The target was the F pilus extension/retraction protein TrbI from Legionella.

Target sequence: MNKVLSTVLSIGVPLLILQGFNFWLMKPKNIGTVDIVAITSEFVRNEAKNNHSKQEKETAIKSFSYRLEASLNELSRSQSLIILPKEAVIKGGTDYTQTVISMIQKEAES

Starting nanobody (VHH), numbered sequentially along the chain: QVQLVETGGGLVQPGGSLRLSCTASGFTLSDYLMTWYRQAPGKQRELVAVITRSGGITNYTDSVRGRFTISRDNTKNMVYLQMNSLKPEDTAVYYCNVLALDSWGQGTQVTVSS

Predicted starting complex, target first:
Amino acid sequence: MNKVLSTVLSIGVPLLILQGFNFWLMKPKNIGTVDIVAITSEFVRNEAKNNHSKQEKETAIKSFSYRLEASLNELSRSQSLIILPKEAVIKGGTDYTQTVISMIQKEAES
Amino acid sequence: QVQLVETGGGLVQPGGSLRLSCTASGFTLSDYLMTWYRQAPGKQRELVAVITRSGGITNYTDSVRGRFTISRDNTKNMVYLQMNSLKPEDTAVYYCNVLALDSWGQGTQVTVSS
Repeated sequence: MNKVLSTVLSIGVPLLILQGFNFWLMKPKNIGTVDIVAITSEFVRNEAKNNHSKQEKETAIKSFSYRLEASLNELSRSQSLIILPKEAVIKGGTDYTQTVISMIQKEAES
Repeated sequence: QVQLVETGGGLVQPGGSLRLSCTASGFTLSDYLMTWYRQAPGKQRELVAVITRSGGITNYTDSVRGRFTISRDNTKNMVYLQMNSLKPEDTAVYYCNVLALDSWGQGTQVTVSS
């Protein structure tokens, strides 16, 4: 009795965990759209409101460049998305442009 | 000082192609998202194309989509704009920039005329 229970726990539980992990990895991905031109234009408009030196602007642009790529990667991973430009999708898909803008802004406001 | 130099412009007929190049001195382009802008006579400067740091993601304004291709070669510290199927409406001075820094280069003139 205890040997059967131990065998089930030693083999069955890890196998169930592996199957759950496989289902998680194989979940269908959704289509999401992001308008990177709009995101960069928003950043430029916001930066124009700041009274920054040229070096401060360069630093802000570098930070934005890194945060944009990090935000797109995190969005794709966390929402299981294939990210497309909006013009590649005739109909459907969820527009995540504002979500990405918010992610970038939260990283900058630490 | 950061300086941006655009080259590759010229006079072409409608339907022609040009390849613009952008180099920078005073900083490493691979740290930045890079853009191409253009300014037609009597109009405001408009964003044309954008490319992420790694070059993995690009986007374009609607008027050039499918005709223009932005690319970069980070090993050469270069950014490019391949312009195909050129139209007279594409006539402008083209600038590369690091997201509209106030320090613009001279740009490169592209003229599309028959």

All structures and binding outcomes here were predicted in silico rather than measured, with designs compared by a model's score for the interface.

The first candidate combined Y32->W, T52->Y and L101->V, one substitution in each of the binder's CDRs, and was predicted to bind far worse than the starting design, which remained the reference. Binder Y32 had rested against target I61 and K62, binder L101 against the same isoleucine, and binder T52 had only grazed target E69. The variant could not be placed reliably on the target. The larger aromatic rings may have crowded the interface, but no single substitution could be blamed.

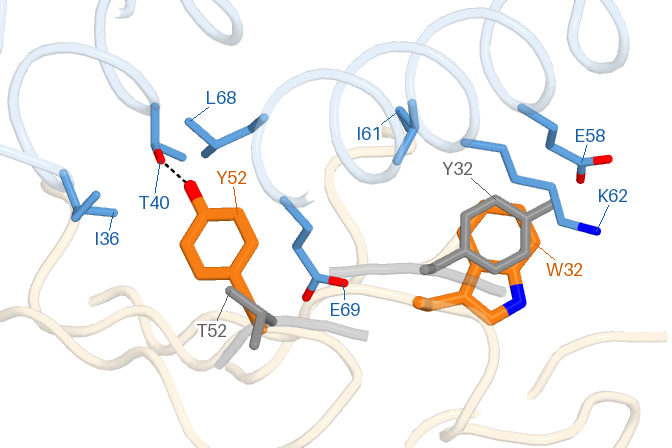
Y32->W and T52->Y near target I61, K62 and E69, with old side chains in gray, new ones in orange and target residues in blue. Here and below, any dashes link polar atoms that lie close in one sampled model; the text follows the consensus of the predictions, so the two can differ.

Next came L33->V in CDR1 with T52->I in CDR2, a pair that was superior by the score and became the reference. Binder V33 gave up leucine's contact with target T40 but kept the backbone hydrogen bond and packing with target S65. Binder I52 packed against target E69, which threonine had hardly reached, and the neighboring R53 gained a backbone hydrogen bond to that glutamate. The extra nonpolar bulk plausibly seated CDR2 better on the target helix, although either substitution could have contributed.

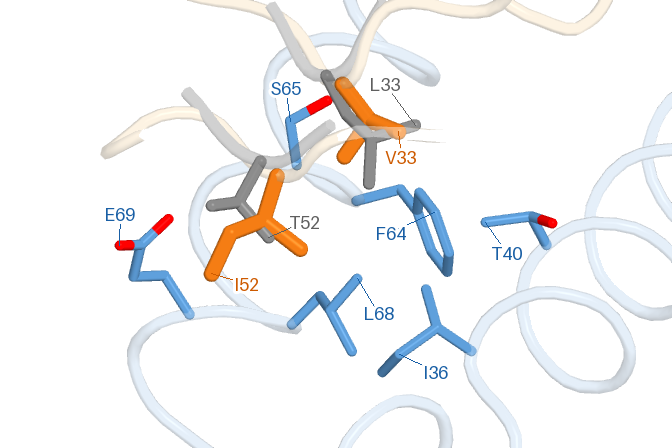
L33->V and T52->I with target T40, S65, L68 and E69.

G56->S in CDR2 was predicted to be neutral and was not kept. The glycine had no stable partner, and serine merely brushed target E69. Elsewhere, binder I52 reached target L72, while the contact with target I61 passed from binder L99 to A100, rearrangements that apparently added up to little.

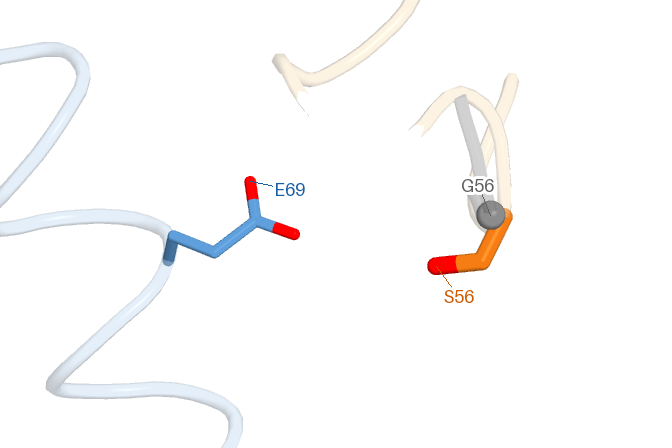
G56->S beside target E69.

A candidate carrying D31->Q and L99->N was far inferior by the score. In the reference, binder D31 formed a salt bridge with target K62 and a hydrogen bond with Y66, while binder L99 in CDR3 lay on a largely hydrophobic target patch of T40, F43, V44, I61 and F64. No dependable binding mode emerged for the variant. Removing the charge from an ion pair and putting an amide on a greasy surface were both plausible causes.

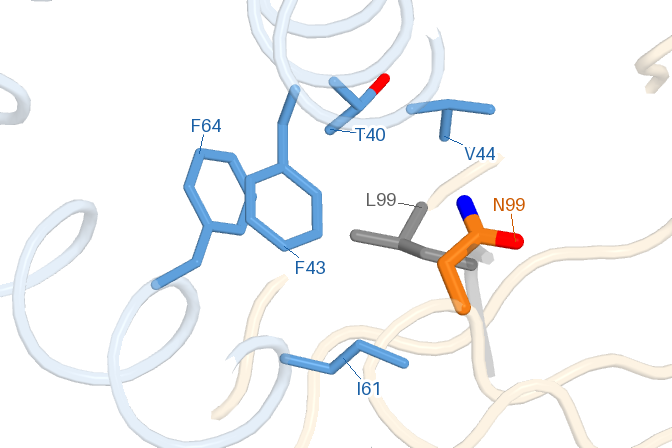
L99->N, laid onto the earlier design's pose, among target T40, F43, V44, I61 and F64.

On its own, V33->N was predicted to be strongly deleterious. Binder V33 had packed against target S65 and hydrogen-bonded to it through the backbone, whereas the asparagine variant had no well-defined position on the target. Since a backbone bond needs no particular side chain, the likelier problem was a polar amide in a place suited to an aliphatic group.

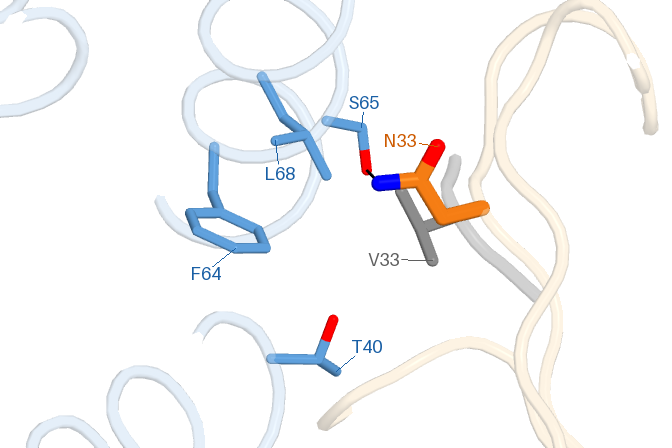
V33->N with target T40, F64, S65 and L68.

With L99->H and L101->M in CDR3, the nanobody was predicted to bind more weakly. Methionine preserved the contacts of binder L101 with target E58 and I61. Histidine, however, held only target T40 and V44, losing F43, I61 and F64. That pointed to position 99 as the probable cause, with a flat, polar imidazole covering the patch less well than a branched leucine.

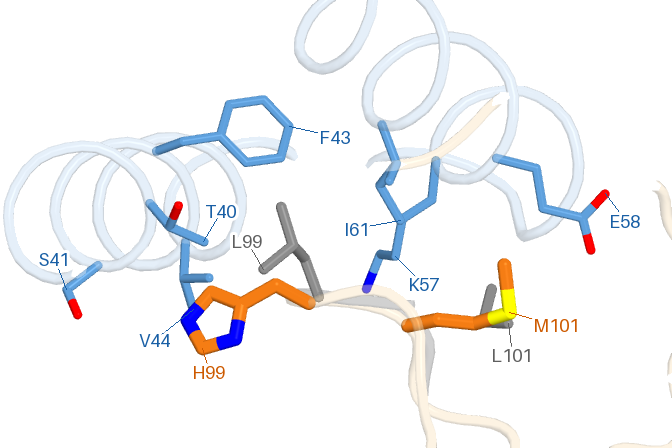
L99->H and L101->M near target T40, F43, V44, E58 and I61.

The combination of V33->I, I52->T and L101->Y was about level by the score, so the reference stood. Binder I33 added packing on target F64, and binder Y101 added a hydrogen bond to target E58. On the other side, binder T52 scarcely reached target E69, and binder R53 lost its packing on target S65 and its hydrogen bond to Y66. Gains in CDR1 and CDR3 may have offset a looser CDR2.

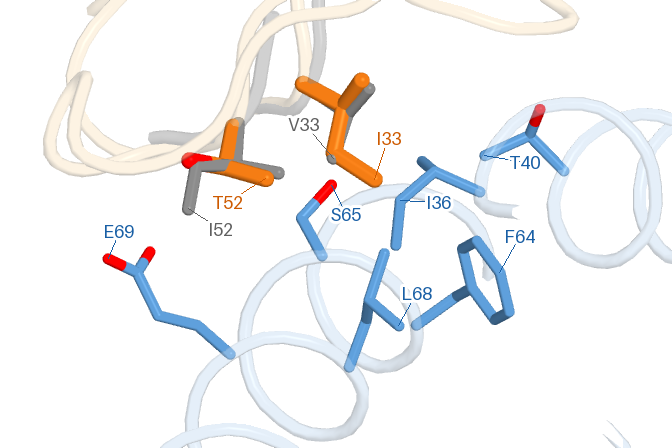
V33->I and I52->T with target F64, S65, L68 and E69.

The single substitution Y32->K gave a candidate predicted to bind much worse. The ring of binder Y32 had lain against target I61 and K62, and with lysine the complex could no longer be modelled with confidence. Lysine lacks that broad packing face and would bring a positive charge close to target K62, either of which could have unsettled CDR1.

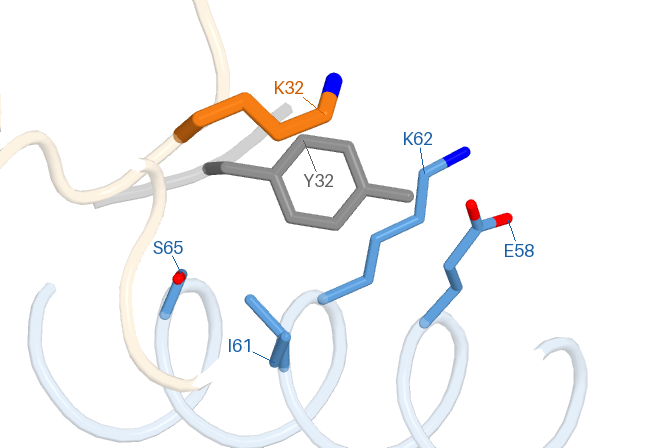
Y32->K near target E58, I61, K62 and S65.

In CDR2, S54->E was predicted to be deleterious. Binder S54 had held target E69 through both backbone and side-chain hydrogen bonds, and glutamate replaced these with simple packing. The adjacent binder R53 also lost its hydrogen bonds to target Y66 and E69. A small donor had been exchanged for a carboxylate facing another carboxylate, which probably disturbed the whole turn.

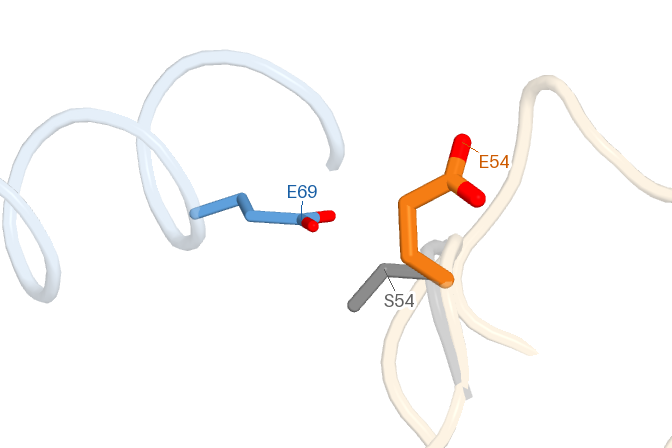
S54->E beside target E69.

Pairing L99->Y with S103->T left the candidate far inferior by the score. Binder Y99 retained target T40 and V44 but not F43, I61 or F64; the nanobody shifted on the target, and its R53 lost the hydrogen bond to target Y66. Binder S103 had only skimmed target K54, and threonine made no lasting contact. With so little at stake at 103, a poor fit of the bulky phenol at 99 seemed the better explanation.

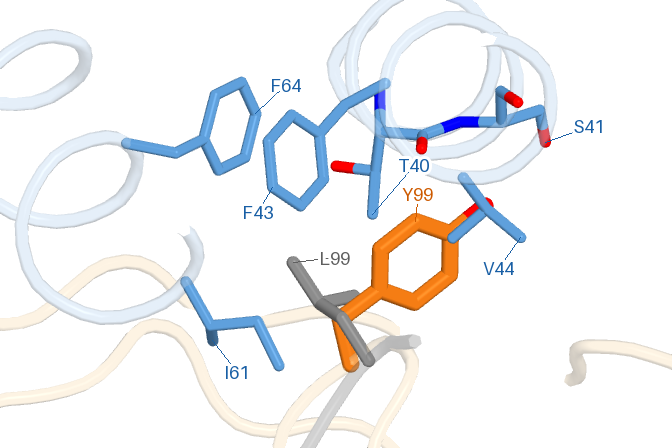
L99->Y among target T40, F43, V44, I61 and F64.

I57->S together with S103->L was predicted to bind far more weakly. Binder I57 in CDR2 had made a hydrophobic contact with target I36, while binder S103 sat at the fringe near target K54. The variant yielded no trustworthy pose to inspect. Serine would be too small and polar to replace the isoleucine's packing, although a cost from leucine at 103 could not be excluded.

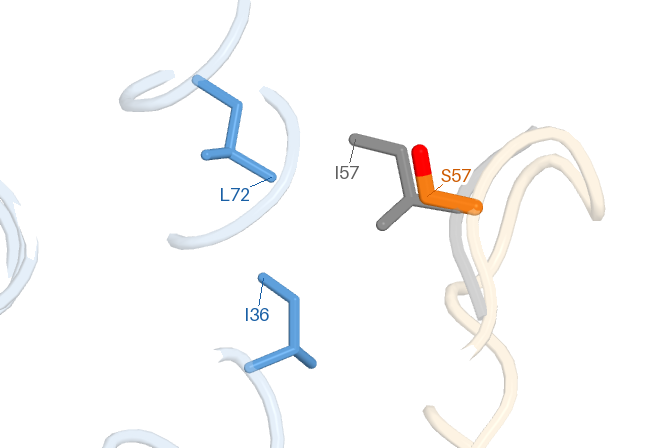
I57->S, laid onto the earlier design's pose, with target I36 and L72.

The candidate with Y32->F and R53->K was predicted to bind much worse. Binder F32 still packed on target I61 and K62. Binder K53 kept target S65 and the backbone hydrogen bond to E69, but lost arginine's packing and hydrogen bond with target Y66, and binder D31 let go of that tyrosine too. Both substitutions were chemically conservative, yet together they cost Y66 both partners. The contacts suggested that the flat guanidinium group mattered, without ruling out a role for the binder's tyrosine hydroxyl.

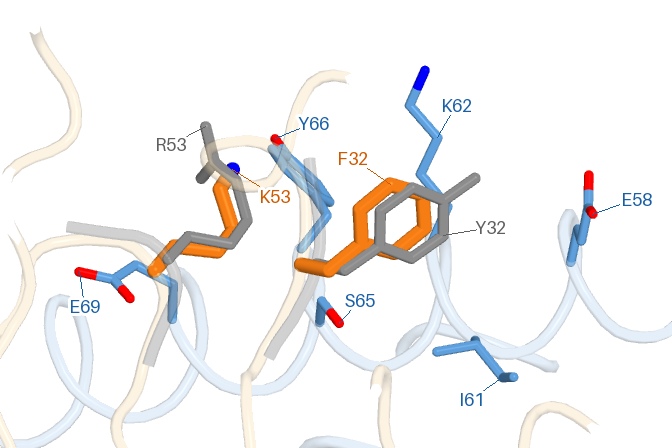
R53->K and Y32->F near target I61, K62, S65, Y66 and E69.

L101->S in CDR3 was predicted to be beneficial, and this candidate became the reference. Leucine had packed on target E58 and I61, whereas serine only grazed I61. The gains appeared elsewhere: binder A100 picked up target F43 and a backbone hydrogen bond to target K57, and binder I52 reached target L72, although binder L99 lost target I61. The smaller side chain probably let the CDR3 backbone settle into a better position, which was worth more than leucine's own contacts.

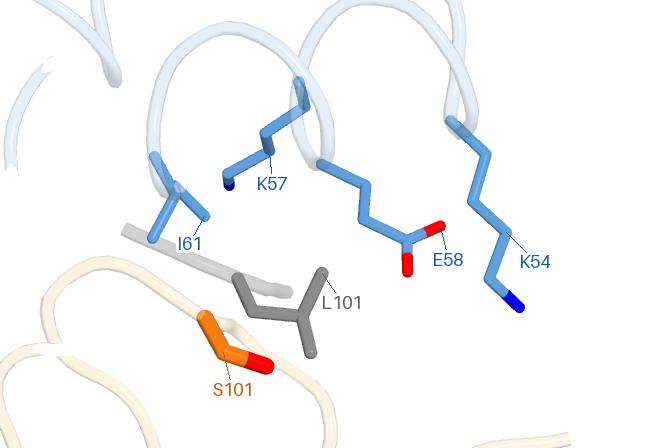
L101->S with target K54, K57, E58 and I61.

Against this reference, V33->S was far inferior by the score. The backbone hydrogen bond to target S65 survived, but the packing did not. Binder I52 also lost target L68 and L72, and binder R53 traded its hydrogen bond to target Y66 for a salt bridge with E69. Together with the asparagine result, this suggested that an aliphatic side chain at 33 helped support the neighboring CDR2 contacts.

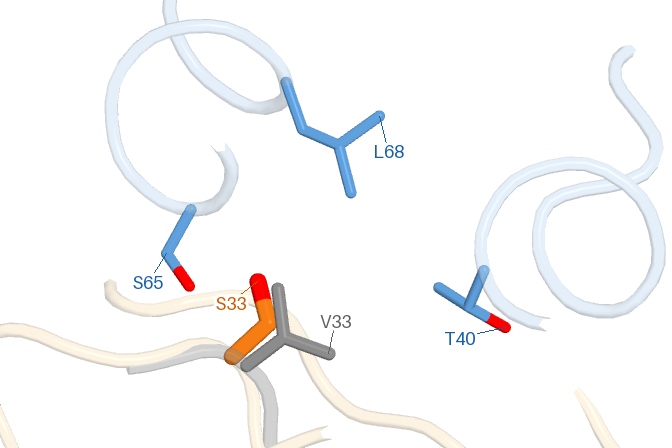
V33->S near target T40, S65 and L68.

Weaker binding was predicted for I52->T combined with S101->Y. Binder I52 had by now spanned target L68, E69 and L72, and threonine made only glancing contact with the first two. Binder Y101 packed on target E58 and I61 and hydrogen-bonded to E58, but the bonds from binder A100 to target K57 and from binder R53 to target Y66 disappeared. The added contacts, including a salt bridge from binder R53 to target E69, apparently did not repay these losses.

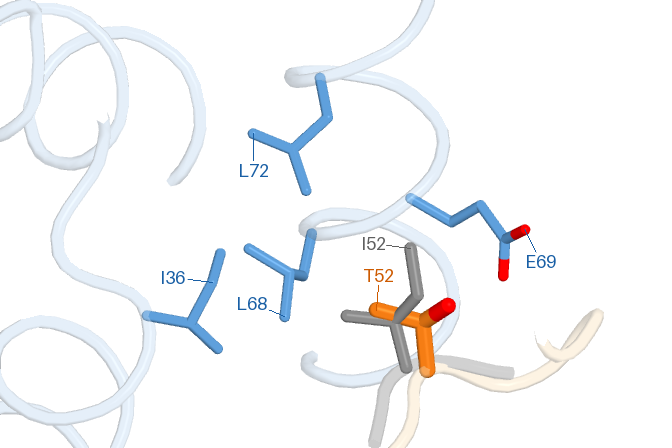
I52->T with target I36, L68, E69 and L72.

A candidate bearing L29->I, G56->S and I57->L was predicted to bind more tightly and took over as the reference. Binder position 29 had no persistent target contact before or after, and binder S56 only brushed target E69, as it had when neutral on its own. Binder L57 kept target I36 and L72 and extended to P85, on a target strand. Leucine's different branching offered the most visible explanation, though its effect was not separated from the other two.

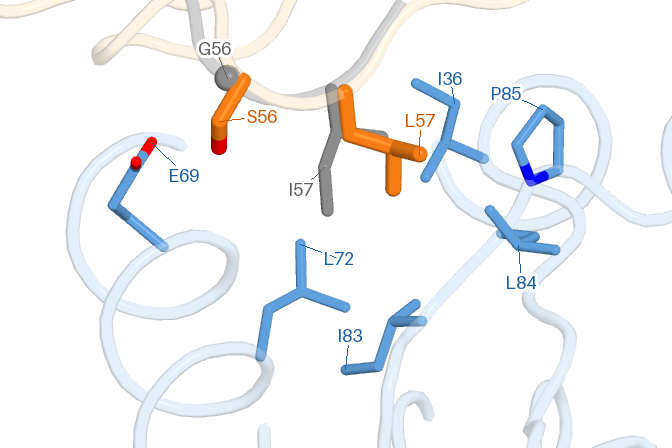
I57->L and G56->S near target I36, E69, L72 and P85.

V33->T with L99->Y was predicted to be highly deleterious. Threonine, although shaped like valine, kept only the backbone hydrogen bond to target S65. Binder Y99 formed hydrogen bonds to target T40 and the backbone of S41, but lost target F43 and F64. Both substitutions put a hydroxyl where there had been only hydrocarbon, and the new polar bonds seemed a poor exchange for the lost packing.

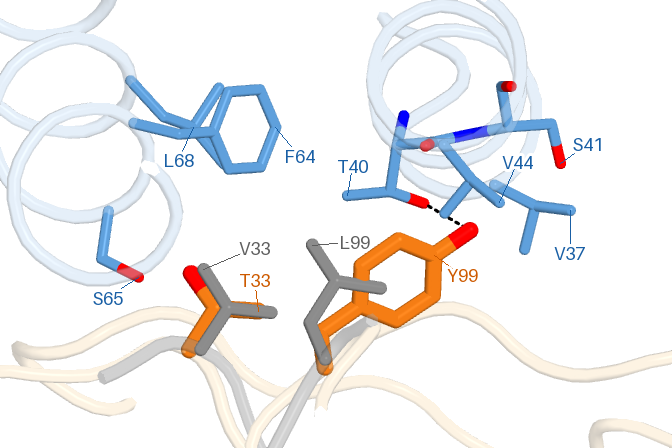
L99->Y and V33->T with target T40, S41, V44, F64 and S65.

Tested alone, L99->E was inferior by the score and was not adopted. Glutamate still reached target T40 and V44 but not F43 or F64, and binder A100 lost its backbone hydrogen bond to target K57. As with histidine and tyrosine, contact with both phenylalanines went missing, consistent with a patch that preferred leucine's shape and nonpolar surface.

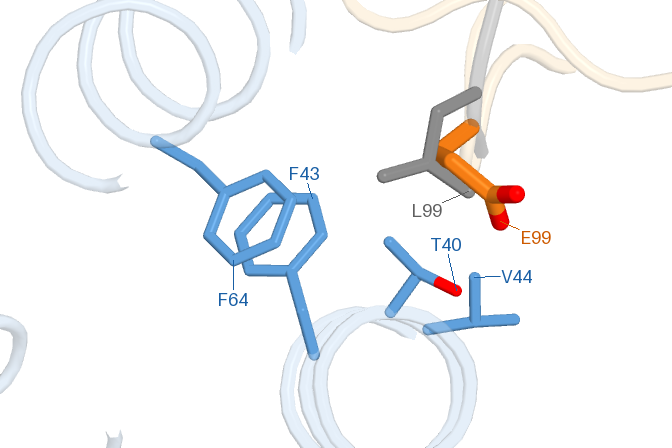
L99->E among target T40, F43, V44 and F64.

The best design overall was the reference carrying L29->I, L33->V, T52->I, G56->S, I57->L and L101->S. It was predicted to bind far better than the starting nanobody, with a confidently modelled interface.

Final sequence: QVQLVETGGGLVQPGGSLRLSCTASGFTISDYVMTWYRQAPGKQRELVAVIIRSGSLTNYTDSVRGRFTISRDNTKNMVYLQMNSLKPEDTAVYYCNVLASDSWGQGTQVTVSS

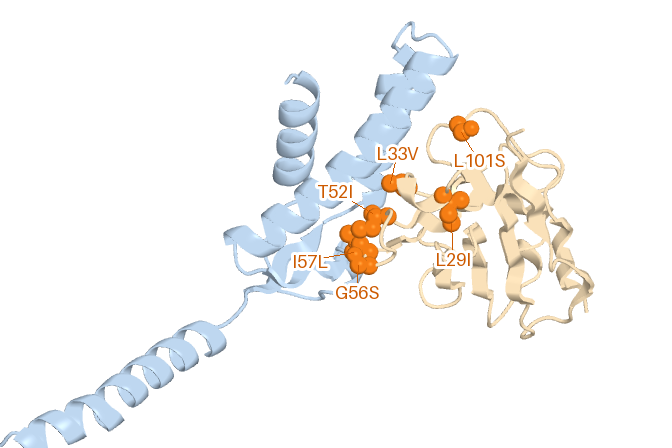
The whole final complex, with the target in pale blue, the binder in pale orange and side chains that differ from the start as orange spheres.

Taken together, the predictions favored a binder that met this mostly helical site with aliphatic side chains and a few well-placed polar groups. Leucine was preferred at binder 99, over target T40, F43, V44 and F64. Binder 33 suited valine against target S65, with leucine and isoleucine also tolerated. In CDR2, the best combination placed binder I52 on target L68, E69 and L72, and binder L57 on target I36, L72 and P85. At binder 101, a small serine was favored over leucine, apparently because it let A100 engage target F43 and K57.

Around that packing, the favored designs kept binder D31 paired with target K62 and Y66, the ring of binder Y32 on target I61 and K62, binder R53 on target Y66, and the small donor S54 at target E69. Salt bridges from binder D102 to target K57 and from framework R65 to target E87 were present in both the starting and final designs but were never tested.

The predictions disfavored polar residues at binder 33, polar, charged or aromatic replacements at 99, lysine at 32 and an acid at 54. Serine at 57, lysine at 53, tyrosine at 52 and glutamine at 31 were also suspect, though each was seen only alongside other substitutions. Extra hydrogen bonds or salt bridges did not improve predicted binding when they came at the cost of nonpolar packing at 33, 52 or 99 and the surrounding residues failed to make it up.